# Fitting a nanobody to the loops and strands of a FabZ family protein

The surface this nanobody covered was a patch of strands and loops on a FabZ family 3-hydroxyacyl-ACP dehydratase from Actinomycetes. It included a strand and turn near the start of the target chain, a proline-glycine-proline loop, a turn following a tryptophan, and the C-terminal tail. All the structures and binding outcomes here came from computation, and none was measured.

Target sequence: MSELLEAPLVLREHTGDRVVASFAIGAEEPVFAGHYPDFPILPGVLLFDCVHRVVRETAPGPVELSAVDSCRFTGAVYPGDTVTVTLQWKGEQVSATVHSGQQQAAKMKLSYRGVS

Starting nanobody: EVQLVESGGGLVQAGGSLRLSCAASGRTDSIIQMGWFRQAPGKERTFVARIGLGGGLTYYADSVKGRFTISRDNAKNTVYLQMNSLKPEDTAIYYCAAITYTLTRGKQPYWGQGTQVTVSS

Backbone model:
Amino acid sequence: MSELLEAPLVLREHTGDRVVASFAIGAEEPVFAGHYPDFPILPGVLLFDCVHRVVRETAPGPVELSAVDSCRFTGAVYPGDTVTVTLQWKGEQVSATVHSGQQQAAKMKLSYRGVS
Amino acid sequence: EVQLVESGGGLVQAGGSLRLSCAASGRTDSIIQMGWFRQAPGKERTFVARIGLGGGLTYYADSVKGRFTISRDNAKNTVYLQMNSLKPEDTAIYYCAAITYTLTRGKQPYWGQGTQVTVSS
């Protein structure tokens, strides 16, 4: 259970090897209140956590992250933004993008393995 | 609505191999995972293997790990169970299962009619 981001996950698409989900980022998230009063942005670790959460909630069973194959943070996310995570699977690797509106905020490739 | 048809069952000697197939038809674009269960005589249906069609992630019961492999066709409407090093205790009716997802109905399970696998010593 992550205490850094409590936004509800809204599943937009889950067909074949593609998943699209969104999160509304509230202005009241604790990460904004204490450390970035004049210039609040969402830390990159939370964008990774959004991707990982979508993976865990849409996989056919428990998963383990086996590698961060690549991860690049390319834009800012602000309080009140809606963040959209798009996953595209190939085998055990997911290619993920994170957008705020039309702006890409992150791009990553993660490898997973199923666990019992 | 999804229909599942298993094939590939039969009689095989211990140590042998069989490959089961499950072909899905109907509204297959909503399938998010497929898998195999089995029911031995006088026993309850138990999990064997599962594959997520979106991600290719696989899961196995402990009793079949290392011997069975679940996989899918490139067309994504057919899944397979490759069963190697078969033992008499693998004897069962093998059922294909699928889970679909839609925004309005959520997850829904579907089952095939089963295919018999008999492993003789």

Residues are numbered sequentially along each chain, without an antibody numbering scheme. At the start, the nanobody's CDR2 made most of the contacts, chiefly around the target's P60, while I32 in CDR1 and Y101 in CDR3 met the target's H14. A script chose the replacements, always in the nanobody, and each mutant was built on and compared with the baseline, the best design up to that point.

## 1. G52R

G52R ranked worse than the starting design. G52, in CDR2, had only grazed the target's P60. Arginine added a long, charged side chain where there had been none, but the mutant could not be placed reliably on the target, so its contacts were unknown.

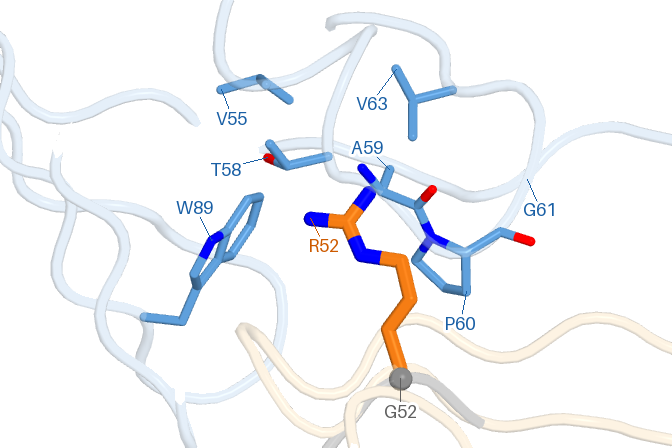
G52R overlaid on the baseline pose near target P60 and W89, with the old residue gray, the new one orange and the target blue. Throughout, dashed lines are the polar contacts of just the one model drawn; the text counts only contacts that most of the models share.

## 2. L53E and L57M

Replacing both CDR2 leucines, with L53E and L57M, ranked worse and left the pose uncertain. L53 had brushed the target's G16, while L57 had rested against P60, E92 and Y112. Either a new negative charge near the target's D17 or a more flexible side chain at 57 could have been responsible.

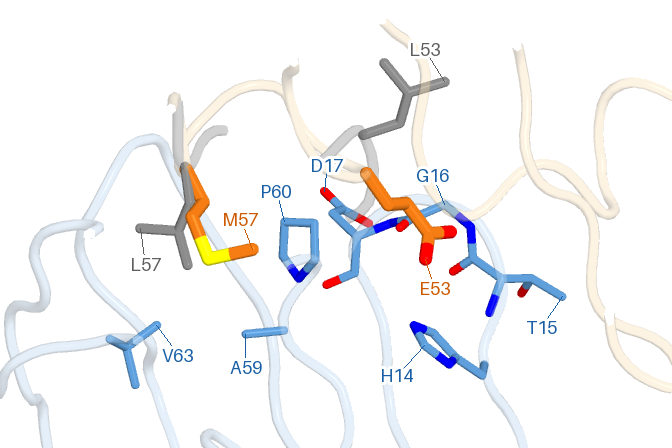
L53E and L57M overlaid on the baseline pose near target G16, D17 and P60.

## 3. R50I and G56H

The CDR2 pair R50I and G56H ranked worse, with no dependable pose. R50 had donated a hydrogen bond to the backbone of the target's P60, which isoleucine's side chain cannot do. Histidine also added bulk where G56 had skimmed the target's G91.

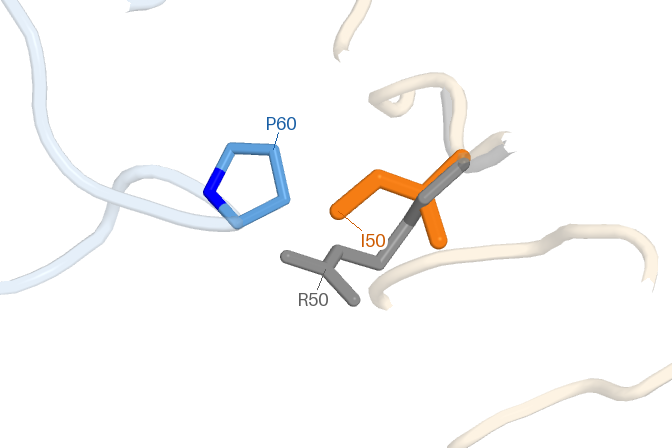
R50I overlaid on the baseline pose beside target P60.

## 4. Y59I and Y101L

With Y59I and Y101L, the design ranked worse and its placement was unresolved. Y59, in CDR2, had covered the target's P60, G61, P62, G114 and V115 and hydrogen-bonded to the G61 and P62 backbone. Y101 had lain against target L11 and H14. Both replacements stayed hydrophobic but gave up a flat ring, which may have mattered at either site.

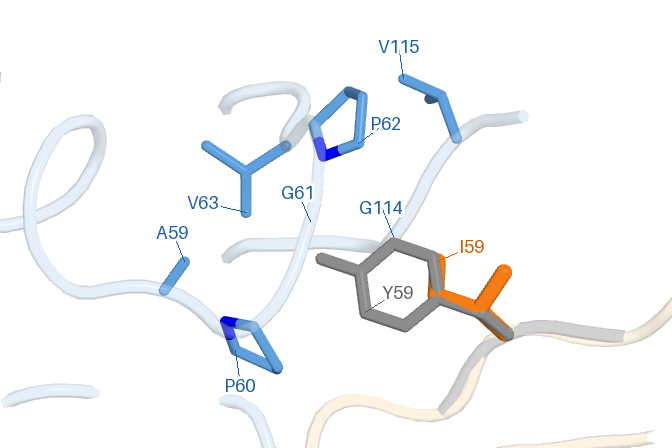
Y59I overlaid on the baseline pose near target P60, G61, P62 and G114.

## 5. R50P and G55P

R50P with G55P ranked worse, and no trustworthy complex emerged. The first removed the side chain bonded to target P60. The second stiffened a CDR2 glycine lying lightly against target W89, G91 and E92. Proline restricts the backbone, so either could have distorted the loop.

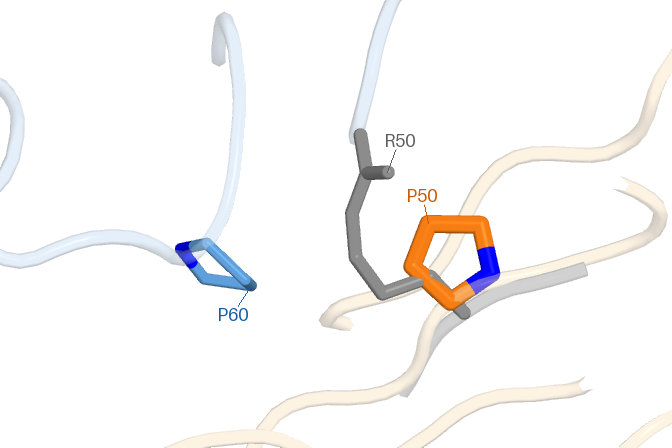
R50P overlaid on the baseline pose beside target P60.

## 6. G56F

On its own, G56F ranked worse. G56 had made only glancing contact with the target's G91, and the phenylalanine mutant had no reliable pose. A large ring may have been a poor substitute for glycine's flexibility in this turn.

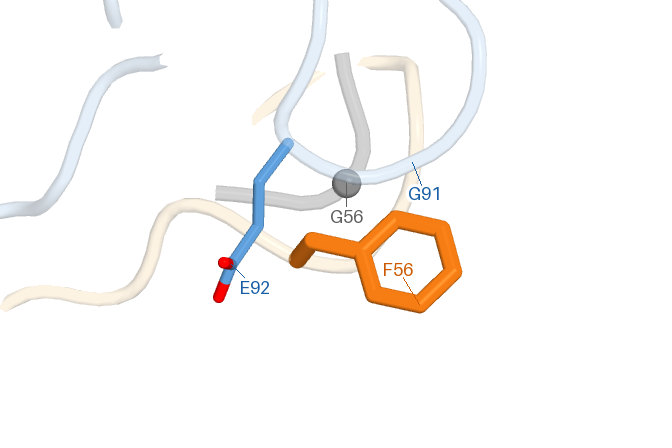
G56F beside target G91 and E92.

## 7. L53F and Y59G

Combining L53F with Y59G ranked worse and left the binding position in doubt. Phenylalanine enlarged a marginal contact with target G16, while glycine removed the whole ring covering target P60 to P62. That loss seemed the likelier cause, though the two were not separated.

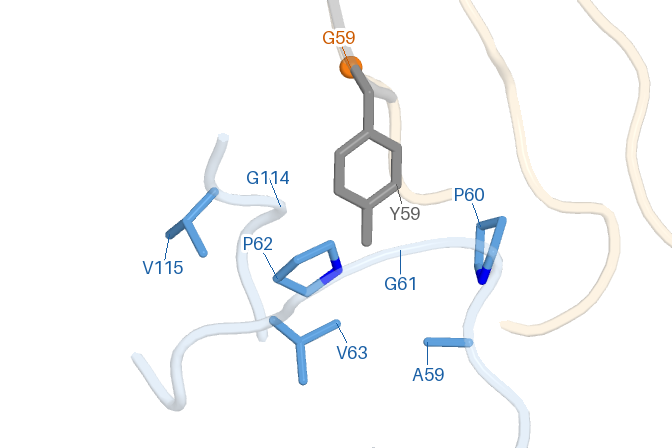
Y59G overlaid on the baseline pose near target P60, G61, P62 and V115.

## 8. Y59E

The single replacement Y59E ranked worse, without a credible pose. Tyrosine had offered the target's P60 to P62 loop a flat face and a hydrogen-bond donor. Glutamate offered neither, and its charge probably suited the prolines and backbone carbonyls poorly.

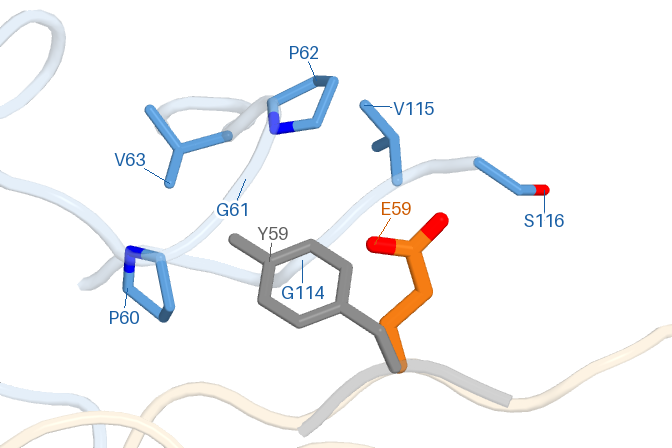
Y59E overlaid on the baseline pose near target P60, G61, P62 and G114.

## 9. Y59W and Y101W

Y59W with Y101W ranked far better, and both were carried into a new baseline. W59 still covered target P60, G61, P62 and G114 and bonded to the P62 backbone, though the G61 bond and V115 contact were gone. W101 kept target L11 and H14 and added E13. Elsewhere, the nanobody's I32 gained target T15, and its L57 gained W89.

Broad rings plausibly suited these surfaces, since aromatics stack well against proline and histidine. Neither tryptophan was tested alone, so the credit belonged to the pair.

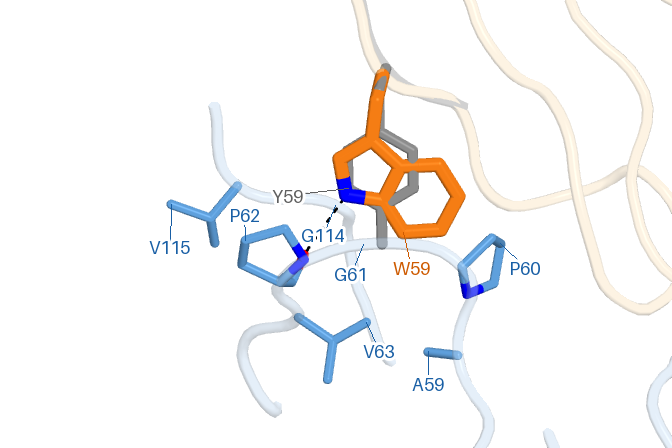
Y59W against target P60, G61, P62 and G114.

## 10. Q33F and G54K

Q33F and G54K together ranked far worse, and the pose became uncertain. Q33, in CDR1, had leaned on target P60, while G54, in CDR2, had formed a backbone-to-backbone hydrogen bond with target G16. Phenylalanine may have crowded the proline, or lysine may have disturbed a close approach that depended on glycine.

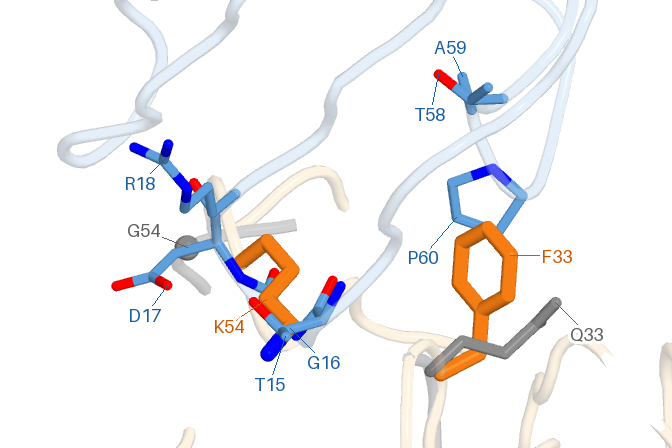
Q33F and G54K overlaid on the baseline pose near target G16, D17 and P60.

## 11. R50K

R50K ranked better and joined the baseline. In the design with both tryptophans, R50 had touched the target's P60 without making its earlier hydrogen bond. K50 kept the contact and restored a bond to that backbone. Lysine's compact charged tip probably reached the carbonyl more easily than arginine's broad one.

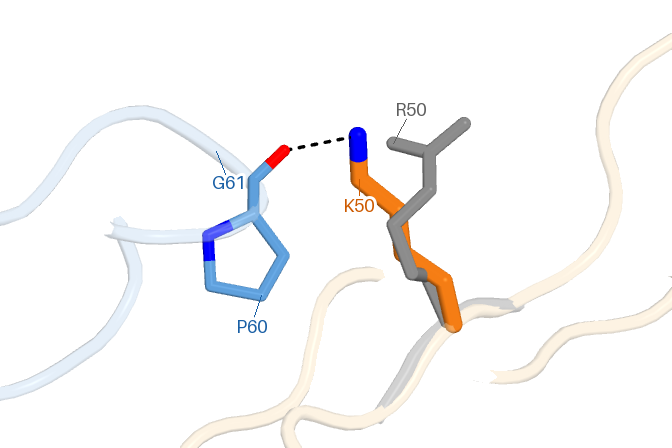
R50K beside target P60 and G61.

## 12. L53A and G56S

The mutant carrying L53A and G56S ranked worse. A53 still rested against target G16, as L53 by then did, and S56 sat more firmly against G91 and E92 than glycine had. These contacts did not explain the decline.

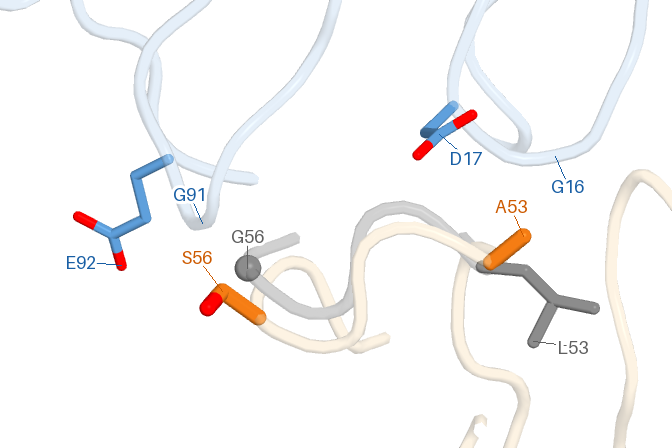
L53A and G56S near target G16, D17, G91 and E92.

## 13. I32G and K50Y

I32G plus K50Y ranked far worse, with no convincing placement. Glycine removed the hydrophobic CDR1 side chain lying against target H14 and T15. Tyrosine put a rigid ring in place of the lysine bonded to target P60. Either loss could have undermined the interface.

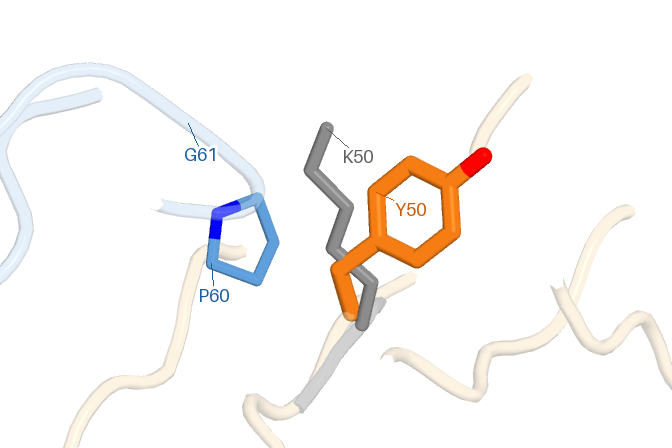
K50Y overlaid on the baseline pose near target P60 and G61.

## 14. D29Q

D29Q left the ranking about the same and was not kept. Aspartate and glutamine both merely brushed the target's T15, suggesting that charge mattered little at this edge of CDR1.

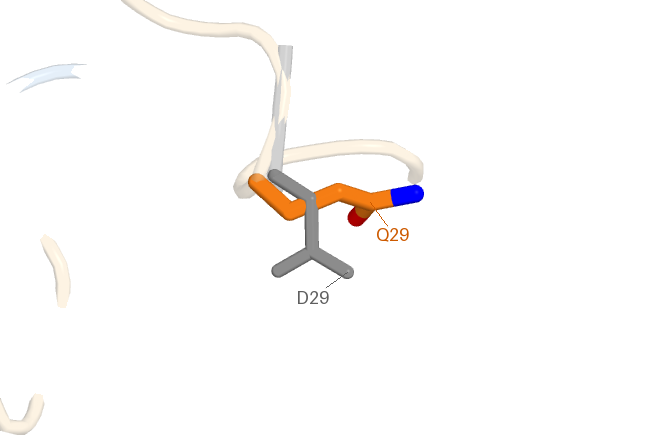
D29Q, with no target residue close enough to be drawn.

## 15. G56F

Tried on the current baseline, G56F ranked worse. This time the pose was interpretable: F56 pressed against target G91, while glycine's faint contact with E92 disappeared. The added contact may not have repaid the loss of backbone freedom.

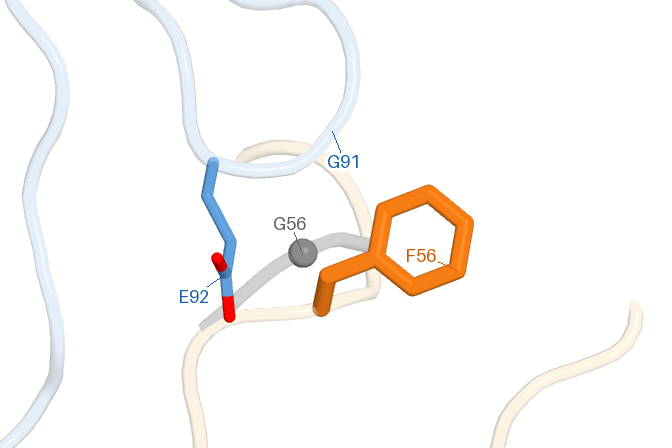
G56F next to target G91 and E92.

## 16. K50R and G56T

Pairing K50R with G56T ranked worse. T56, unlike glycine, sat firmly against target G91 and hydrogen-bonded to its backbone, but R50 lost lysine's bond to target P60. Since arginine had already trailed lysine here, the reversal could account for the result, leaving threonine's effect unclear.

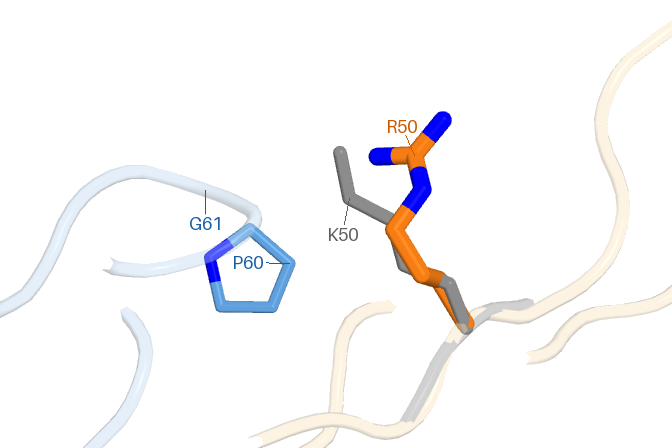
K50R beside target P60 and G61.

## 17. L53F and G56N

L53F with G56N ranked about level with the baseline, and neither was retained. F53 only skimmed target G16 and D17, where leucine had rested on G16, and N56 made no lasting contact. The nanobody's I32 also lost target T15. Evidently these peripheral contacts could loosen at little net cost.

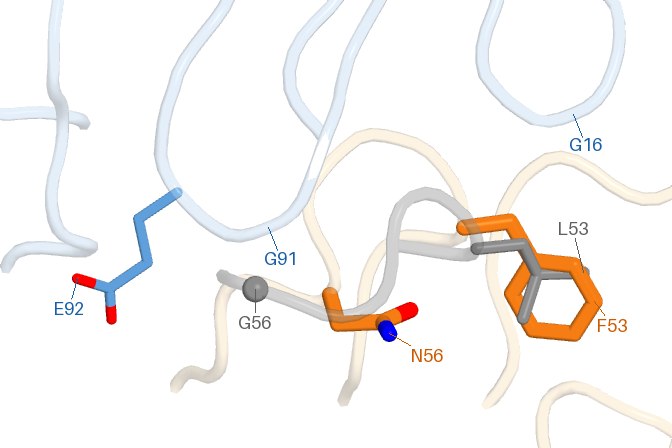
L53F and G56N near target G16, G91 and E92.

## 18. G52R and L53F

G52R with L53F ranked better, and the pair became part of the baseline. Where G52 had grazed target P60, R52 lay against P60 and W89 and hydrogen-bonded to the backbones of G16 and G91. F53 touched G16 more lightly than leucine had.

Arginine's long stem and branched donor tip suited a site between target loops, making it the likelier contributor. Yet G52R alone had ranked worse on the starting design, so any benefit apparently depended on F53 or on the replacements already kept.

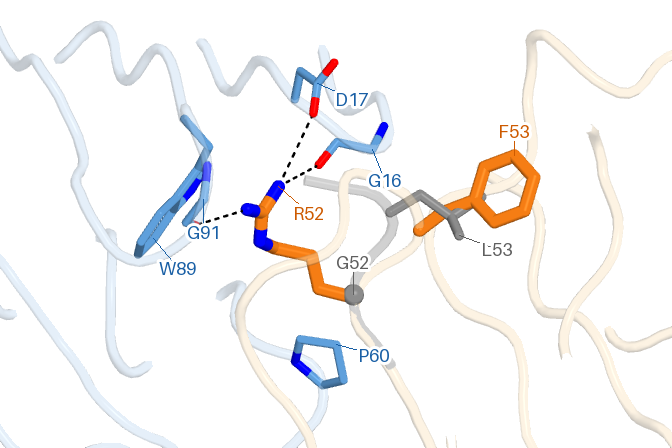
G52R and L53F among target G16, D17, P60, W89 and G91.

## 19. I31M and F53G

With I31M and F53G, the mutant ranked better, and both were kept. I31, in CDR1, had brushed target T15 and G16, whereas M31 formed a backbone-to-backbone hydrogen bond with G16. G53 stayed as marginal a contact as F53. Since the new bond used no side chain, either replacement may have helped by letting the loops settle closer.

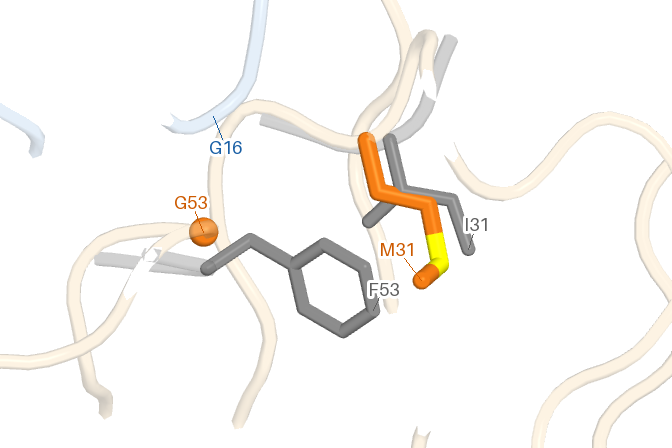
I31M and F53G beside target G16.

## What this target wants from a binder

The last mutant was the best overall. It carried I31M, R50K, G52R, L53G, Y59W and Y101W, ranked far better than the start, and had a confidently predicted interface.

Final nanobody: EVQLVESGGGLVQAGGSLRLSCAASGRTDSMIQMGWFRQAPGKERTFVAKIRGGGGLTWYADSVKGRFTISRDNAKNTVYLQMNSLKPEDTAIYYCAAITWTLTRGKQPYWGQGTQVTVSS

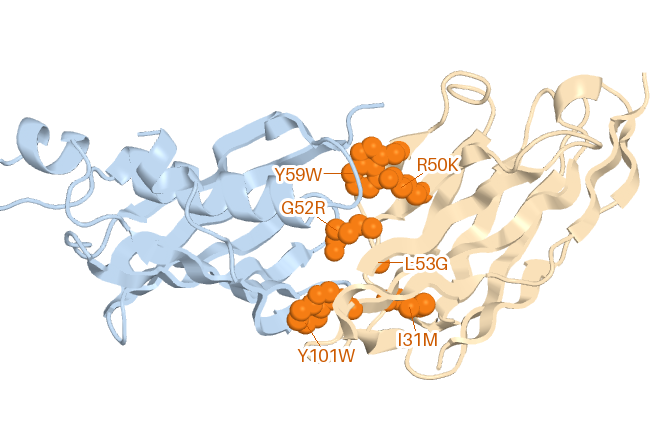
The final complex, with the target pale blue, the nanobody pale orange and side chains that differ from the start as orange spheres.

The predictions favored broad aromatics at two nanobody positions: W59 over the target's P60 to P62 loop, and W101 along its L11 to H14 strand. Between them, they favored long, positively charged donors that could reach exposed backbone. K50 bonded to target P60, while R52, in this improved setting, bridged G16 and G91 and formed a salt bridge with D17.

Around that core, the favored design kept hydrophobic I32 against target H14 and T15, L57 against W89, E92, Y112 and R113, and Q33 against P60. Backbone bonds linked M31 and G54 to target G16, and framework Y60 to target S116. Position 53 needed no side chain.

The predictions argued against giving up the ring at 59 or placing phenylalanine at 56, where no mutant improved on glycine. Mutants with isoleucine, proline or tyrosine at 50, or with replacements at 32, 33, 54, 55 or 57, also ranked worse, though always with a second change that could have shared the blame.